The starting design is a nanobody that has no well-defined position on its target, a DUF2019 domain-containing protein from Hymenobacter. Every structure and binding effect described here is a computational prediction, with nothing measured.

Target sequence: MTSIALLVHQYHAAASQHRQATERGDASTANQKHAQLMRAYRTLKRQGEAAVAQLVPLLDNHDPAVASWAATHLLPSHEQQARAALQRISQLSGVVALGATMVLQEWVNGRLRID

Starting nanobody: QVQLQESGGGLVQAGGSLRLSCAASGRWTHSINAGWFRQAPGKEREFVAAVHPFYHRGYNADSVKGRFTISRDNAKNTVSLQMNSLKPEDTAVYYCAAVWFQVFGMITERYWGQGTQVTVSS

Structure prediction before any mutation:
Amino acid sequence: MTSIALLVHQYHAAASQHRQATERGDASTANQKHAQLMRAYRTLKRQGEAAVAQLVPLLDNHDPAVASWAATHLLPSHEQQARAALQRISQLSGVVALGATMVLQEWVNGRLRID
Amino acid sequence: QVQLQESGGGLVQAGGSLRLSCAASGRWTHSINAGWFRQAPGKEREFVAAVHPFYHRGYNADSVKGRFTISRDNAKNTVSLQMNSLKPEDTAVYYCAAVWFQVFGMITERYWGQGTQVTVSS
């Protein structure tokens, strides 16, 4: 059995490592970290809304990639806070800003599905 | 299935300019972000710039902000990198690549061009 605290830690680490791999163009590692991130998220989701809400503090994480992933997964349940975080991150530079912009556009246009 | 060809590299003096171009063929789709990475000798490859597939907004690494401008011509299926105020530390092989951050899907394969050398002399 995996505790919520351990799942949030794994989520945070995977999001950070996904950014690092993306920034160096390492697709294999980026895909592995994305899969780890999604597994942690889906495990939290199966444990209920209170477990997913433990990602809310990550919206203010100093690593904008961690904040952006948390905001993405919080869009269905914490839309106002999640959109505010994504808007803030989209104004930065670099690949993380492009990612936040894409997430916002897909969400507003009804094309983003959070599973 | 996507083939990428870089051009425009060369030798330039510090403070000078170069324009890199990347031509894409194959299944280049609207949802794939196009971008540039670079690798200097003895260093890890690093992100340089990417451009939004529809809005043409460029996203630069901090190290090149204000000096490099990325643009995309969807009619010609090309992505260009205008490099101004070049510094010796910009010396690297520059690669065109598909850049992804897809919450809604992973790029199952990332394609790289062969690279084009940029050398900035003092």

Residues are numbered sequentially along each chain, without an antibody numbering scheme. All mutations are in the binder, and each variant is compared with the parent sequence, the best design so far.

## Positions 59, 99 and 102

What do Y59I in CDR2 and V99T and Q102Y in CDR3 do together? Predicted affinity falls, and the starting design remains the parent sequence. Neither design settles into a reliable pose, so contacts cannot explain the difference.

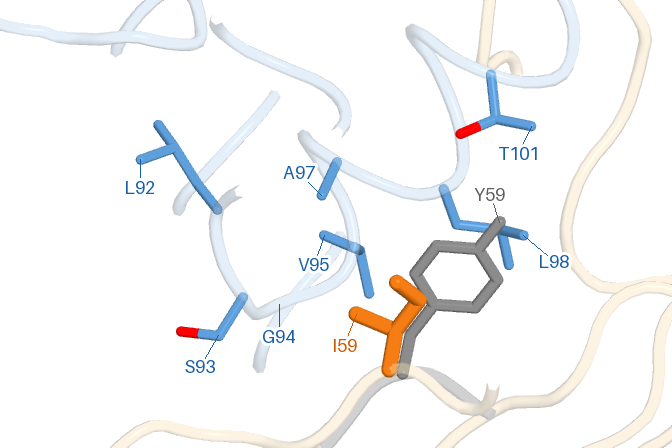
Y59I is shown with target residues A97, L98 and T101, with the old side chain gray, the new one orange and the target's residues blue. In every panel, a dashed line is a polar contact in that particular model; the text counts only contacts that most of the models share.

## Larger aromatic residues

How does the binder fare with Y59W and V103F? This variant underperforms in silico and is set aside. Both side chains grow, but the binder's placement is still too uncertain to show why that costs anything.

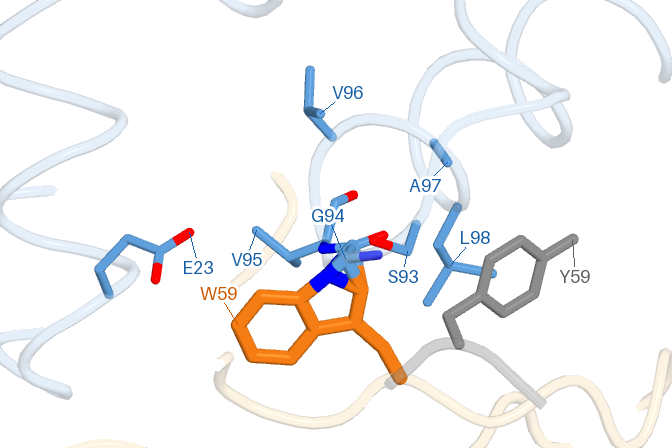
Y59W is shown with target residues G94, V95, A97 and L98.

## Positions 50, 59 and 103

What about A50V and Y59H in CDR2, with V103A in CDR3? The combination is predicted to impair binding and is dropped. Again there is no dependable pose from which to read a cause.

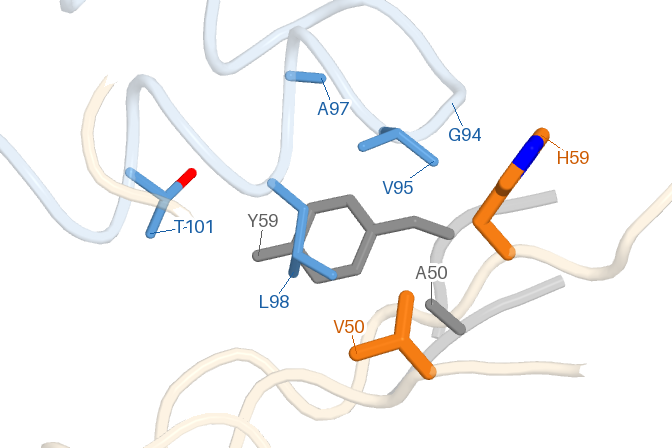
Y59H and A50V are shown with target residues V95, A97, L98 and T101.

## Alanine in CDR1

What does N33A do alone? Predicted affinity rises, and the mutation joins the parent sequence. The binder now takes a defined pose, with its A33 resting against the target's L98. A small nonpolar side chain probably suits that leucine better than asparagine's polar amide does.

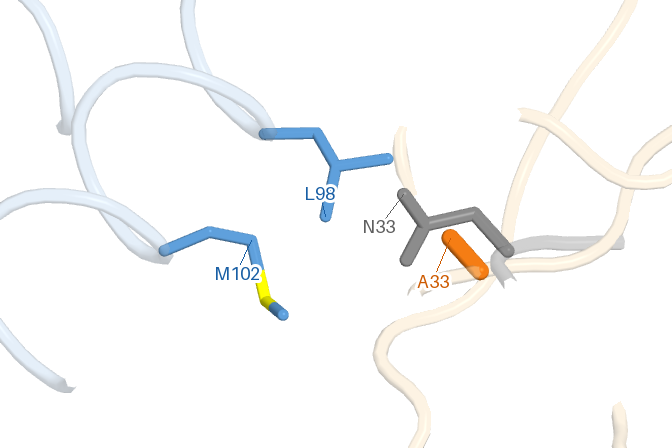
N33A is shown with target residues L98 and M102.

## Phenylalanines in CDR3

What follows from T108F and R110F? The pair is predicted to be helpful, and both are kept. At binder position 108, a faint contact with the target's A27 gives way to a faint one with N31. The binder's R110 has no lasting contact, whereas F110 lies against the target's G25 and A27, whose minimal side chains plausibly leave room for a flat ring.

The binder's R45 also gains a hydrogen bond to the backbone of target G25, and its V103 meets target E106. Neither mutation can be credited separately.

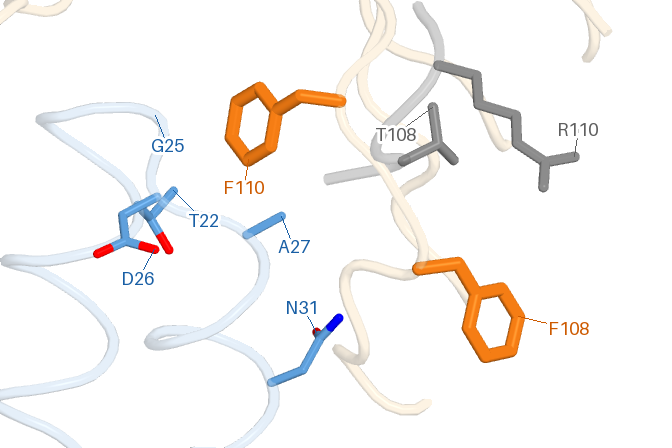
R110F and T108F are shown with target residues G25, A27 and N31, with the old binder laid onto the new pose.

## Positions 32, 103 and 105

How do I32D, V103P and G105S compare? The variant outperforms in silico and becomes the parent sequence. Binder position 32 makes no consistent contact before or after. P103 keeps valine's contact with target E106 but loses L112, while S105 only brushes target H34, where glycine also brushes H18 and W69. These contacts do not explain the gain, though proline and the loss of a glycine may stiffen CDR3.

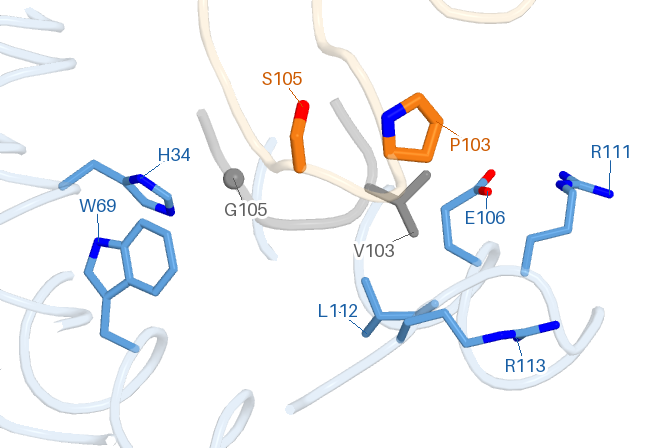
V103P and G105S are shown with target residues H34, W69, E106 and L112.

## Arginine in CDR2

What is the effect of H52R? It is predicted to improve binding and is carried forward. Arginine keeps histidine's hydrogen bond to the target's Q105 and adds packing against L98 and M102. Its long carbon chain probably covers these nonpolar residues while the tip stays available for hydrogen bonding. Nearby, the binder's Y59 gains contact with target T101, and its P53 leaves target M102.

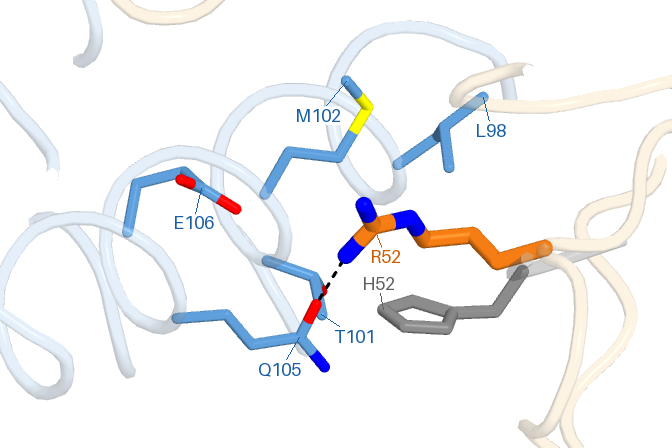
H52R is shown with target residues L98, M102 and Q105.

## Positions 32 and 110

What happens with D32F and F110Y? Predicted affinity falls sharply, so neither is kept. In the parent sequence, D32 now rests on target M102, and F110 on target G25 and A27. The variant has no reliable pose. Added bulk at either site could be responsible, but the two effects cannot be separated.

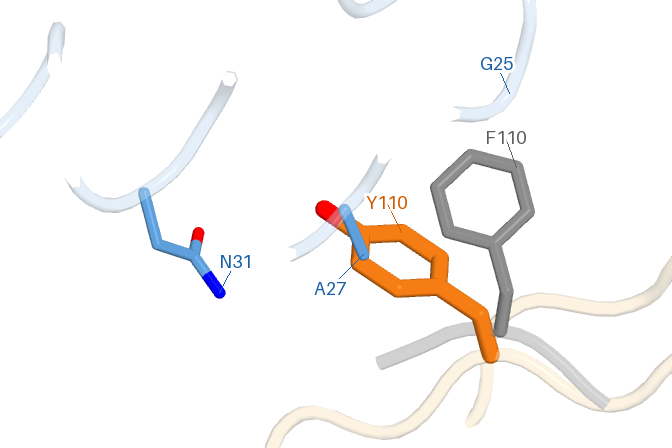
F110Y is shown with target residues G25, A27 and N31, with the variant laid onto the earlier design's pose.

## Positions 32, 57 and 107

How do D32E, R57K and I107P fare? Together they are predicted to be harmful, and the parent sequence stands. The binder's R57 hydrogen-bonds to the backbone of target S90 and L92, whereas lysine only grazes S90, suggesting that positive charge alone is not enough. E32 also loosens the contact with target M102.

P107 sits closer to target N31 than isoleucine does, and the binder's F108 gains target T22 and A30. However, its F104 and M106 lose target R113 and W69, respectively.

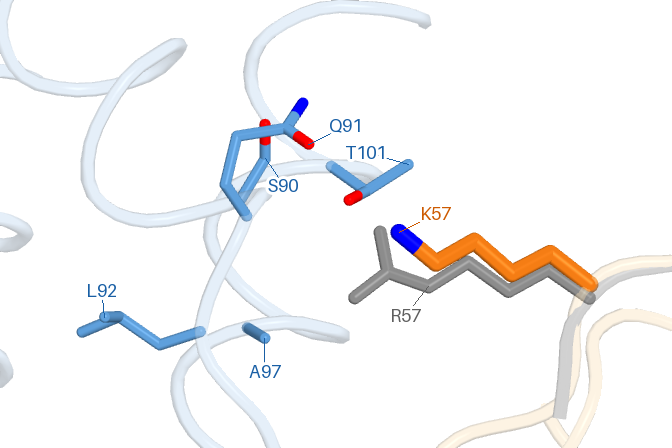
R57K is shown with target residues S90, Q91 and L92.

## Histidine in CDR2

What does R57H do by itself? It is predicted to impair binding severely and is discarded. The hydrogen bonds to the backbone of target S90 and L92 disappear, and histidine finds no stable partner. With lysine's behavior, this suggests that the site needs both arginine's reach and its broad, hydrogen-donating guanidinium group.

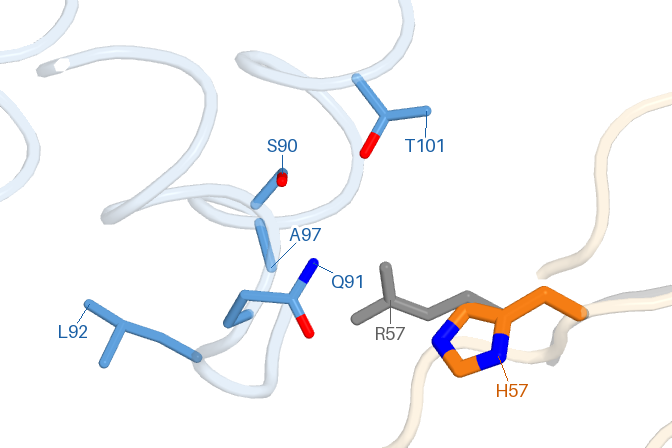
R57H is shown with target residues S90, L92 and T101.

## Positions 55, 57 and 104

What comes of Y55N, R57I and F104I? The variant underperforms badly in silico and is not retained. N55 loses tyrosine's contact with target Q105, I57 cannot make arginine's hydrogen bonds, and I104 only skims target R113, where phenylalanine packs. The binder's R52, Y59 and M106 also lose target M102, T101 and H34, respectively. Losing the arginine is a likely contributor, given R57H.

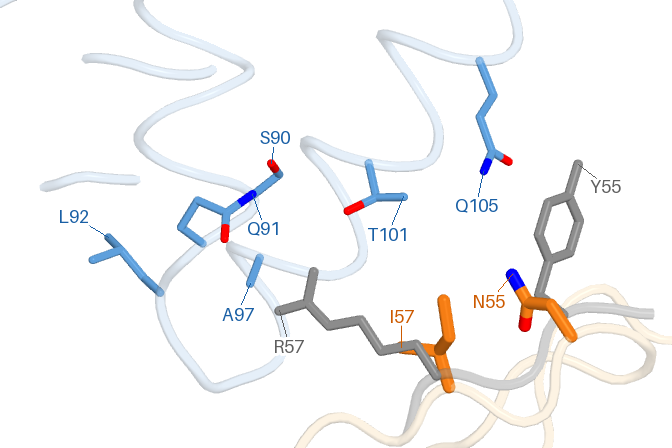
R57I and Y55N are shown with target residues S90, L92 and Q105.

## Positions 33 and 110

How does A33P with F110Y turn out? Predicted affinity falls steeply, leaving the parent sequence unchanged. P33 presses on target L98, which alanine only grazes in the parent sequence. Y110 trades packing on target G25 and A27 for a hydrogen bond to the backbone of T22, and the binder's I107 gains target H34.

Meanwhile, the binder's R45 loses its hydrogen bonds to the backbone of target R24 and G25, and its R52 loses target M102. A new hydrogen bond may be a poor trade if it shifts established ones, though F110Y is not tested alone.

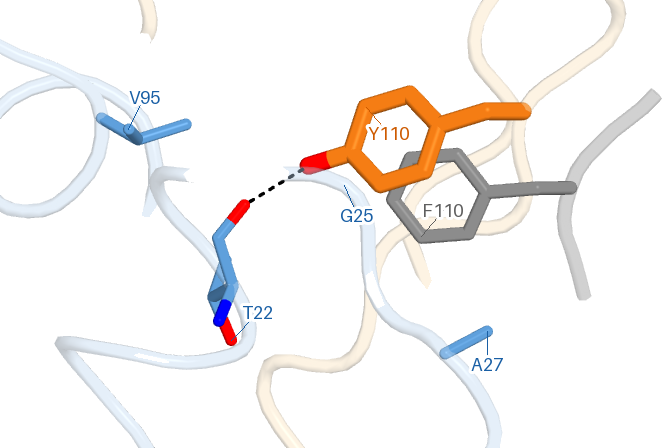
F110Y is shown with target residues T22, G25 and A27.

## Positions 59 and 107

What do Y59E and I107H bring? They are predicted to be very harmful and are dropped. In the parent sequence, Y59 packs against target A97, L98 and T101 and hydrogen-bonds to T101, while I107 barely reaches target N31. The variant has no defined pose. A charged glutamate is plausibly a poor substitute on this largely nonpolar patch, but histidine may contribute too.

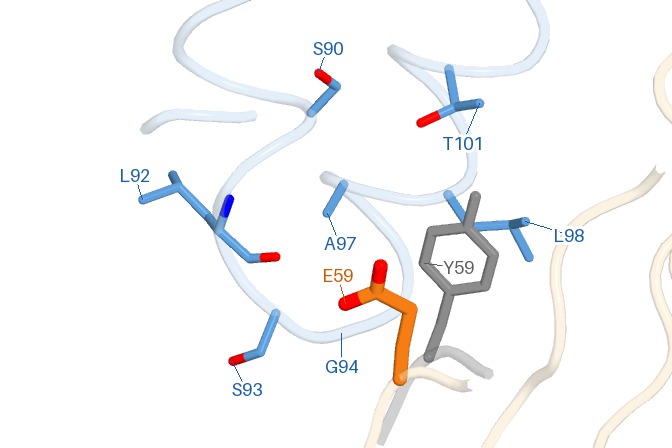
Y59E is shown with target residues A97, L98 and T101.

## Positions 59 and 104

What is the result of Y59L and F104S? Predicted affinity falls a long way, and the parent sequence stays. The pose again becomes uncertain. Leucine is nonpolar but lacks tyrosine's ring and the hydroxyl that can bond to target T101, while serine removes the ring lying against target R113. Either loss could matter.

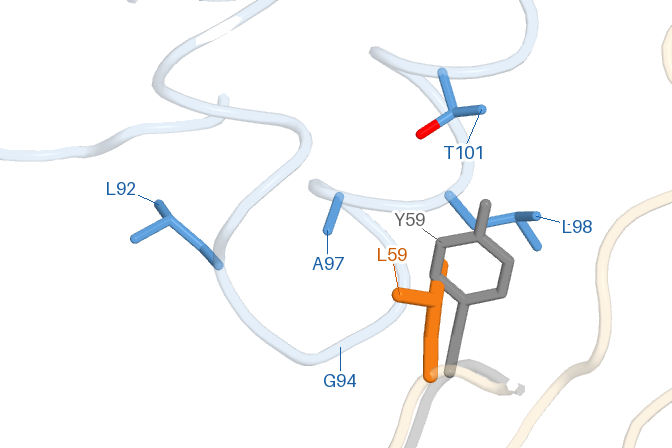
Y59L is shown with target residues A97, L98 and T101.

## Leucine and glutamine in CDR3

How do V99L and I107Q perform? They are predicted to improve binding, and both enter the parent sequence. L99 just reaches target L98, where valine has no steady contact. Q107 replaces isoleucine's light touch on target N31 with hydrogen bonds to H18 and N31 and packing on H34. An amide seems well matched to this polar patch, although its effect is not isolated.

The binder's E44 also gains a salt bridge with target R24, and its F108 meets target L98. Its Y55, Y59 and M106 lose packing on target Q105, T101 and H34, respectively.

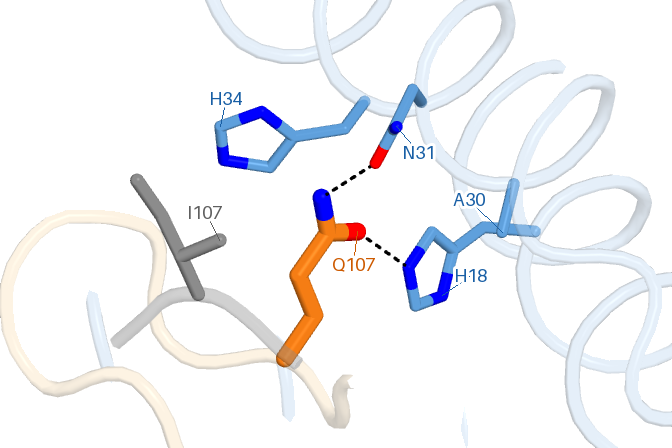
I107Q is shown with target residues H18, N31 and H34, with the old binder laid onto the new pose.

## Smaller side chains in CDR3

What do F104S and M106A do? Predicted affinity rises, and both are kept. S104 only brushes target R113, where phenylalanine packs, and A106 retains target W69 but gives up methionine's contacts with T72 and L112. The binder's S105 now packs on target H34. Smaller neighbors may let the loop settle, but the contacts do not fully explain the gain. The tolerance of F104S here points to Y59L as the likelier problem in their earlier pairing.

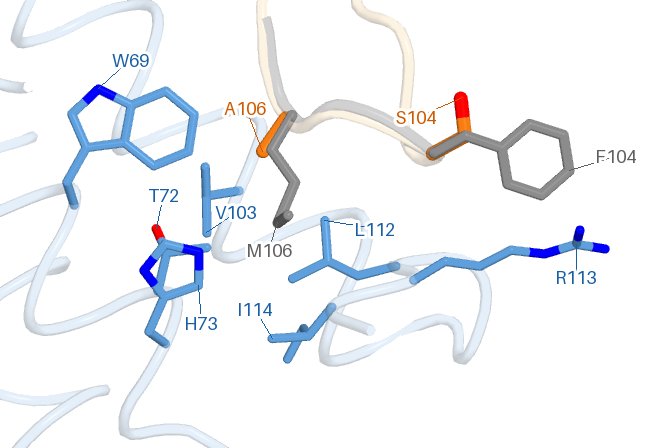
M106A and F104S are shown with target residues W69, T72, L112 and R113.

## What this target wants

That last variant is the best overall, with a confidently modeled interface and far better predicted binding than the starting design.

Final nanobody: QVQLQESGGGLVQAGGSLRLSCAASGRWTHSDAAGWFRQAPGKEREFVAAVRPFYHRGYNADSVKGRFTISRDNAKNTVSLQMNSLKPEDTAVYYCAALWFQPSSAQFEFYWGQGTQVTVSS

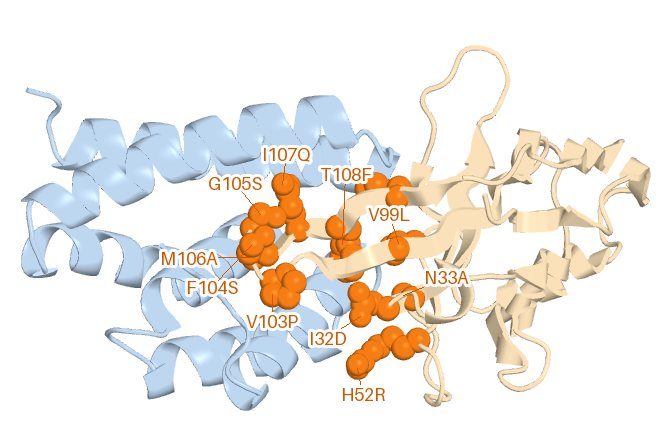
The whole final complex is shown with the target pale blue, the binder pale orange and side chains that differ from the start as orange spheres.

The predictions favor covering the target's helix from V95 to E106 with a small binder residue at 33, the long chain of R52, and the rings of Y59, F101 and F108. Polar partners matter too: the binder's R57 bonds to the backbone of target S90 and L92, its R52 to Q105, its Y59 to T101, and its Q107 to H18 and N31. Around target E23 to G25, the framework contributes F37, E44, R45, F47 and W112, joined by F110 from CDR3. Binder positions 103 to 106 do well with proline followed by small residues.

The clearest thing to avoid is replacing R57. Every variant that changes Y59 or introduces F110Y also underperforms in silico, though always alongside other mutations, so the predictions more tentatively favor keeping tyrosine at 59 and phenylalanine at 110.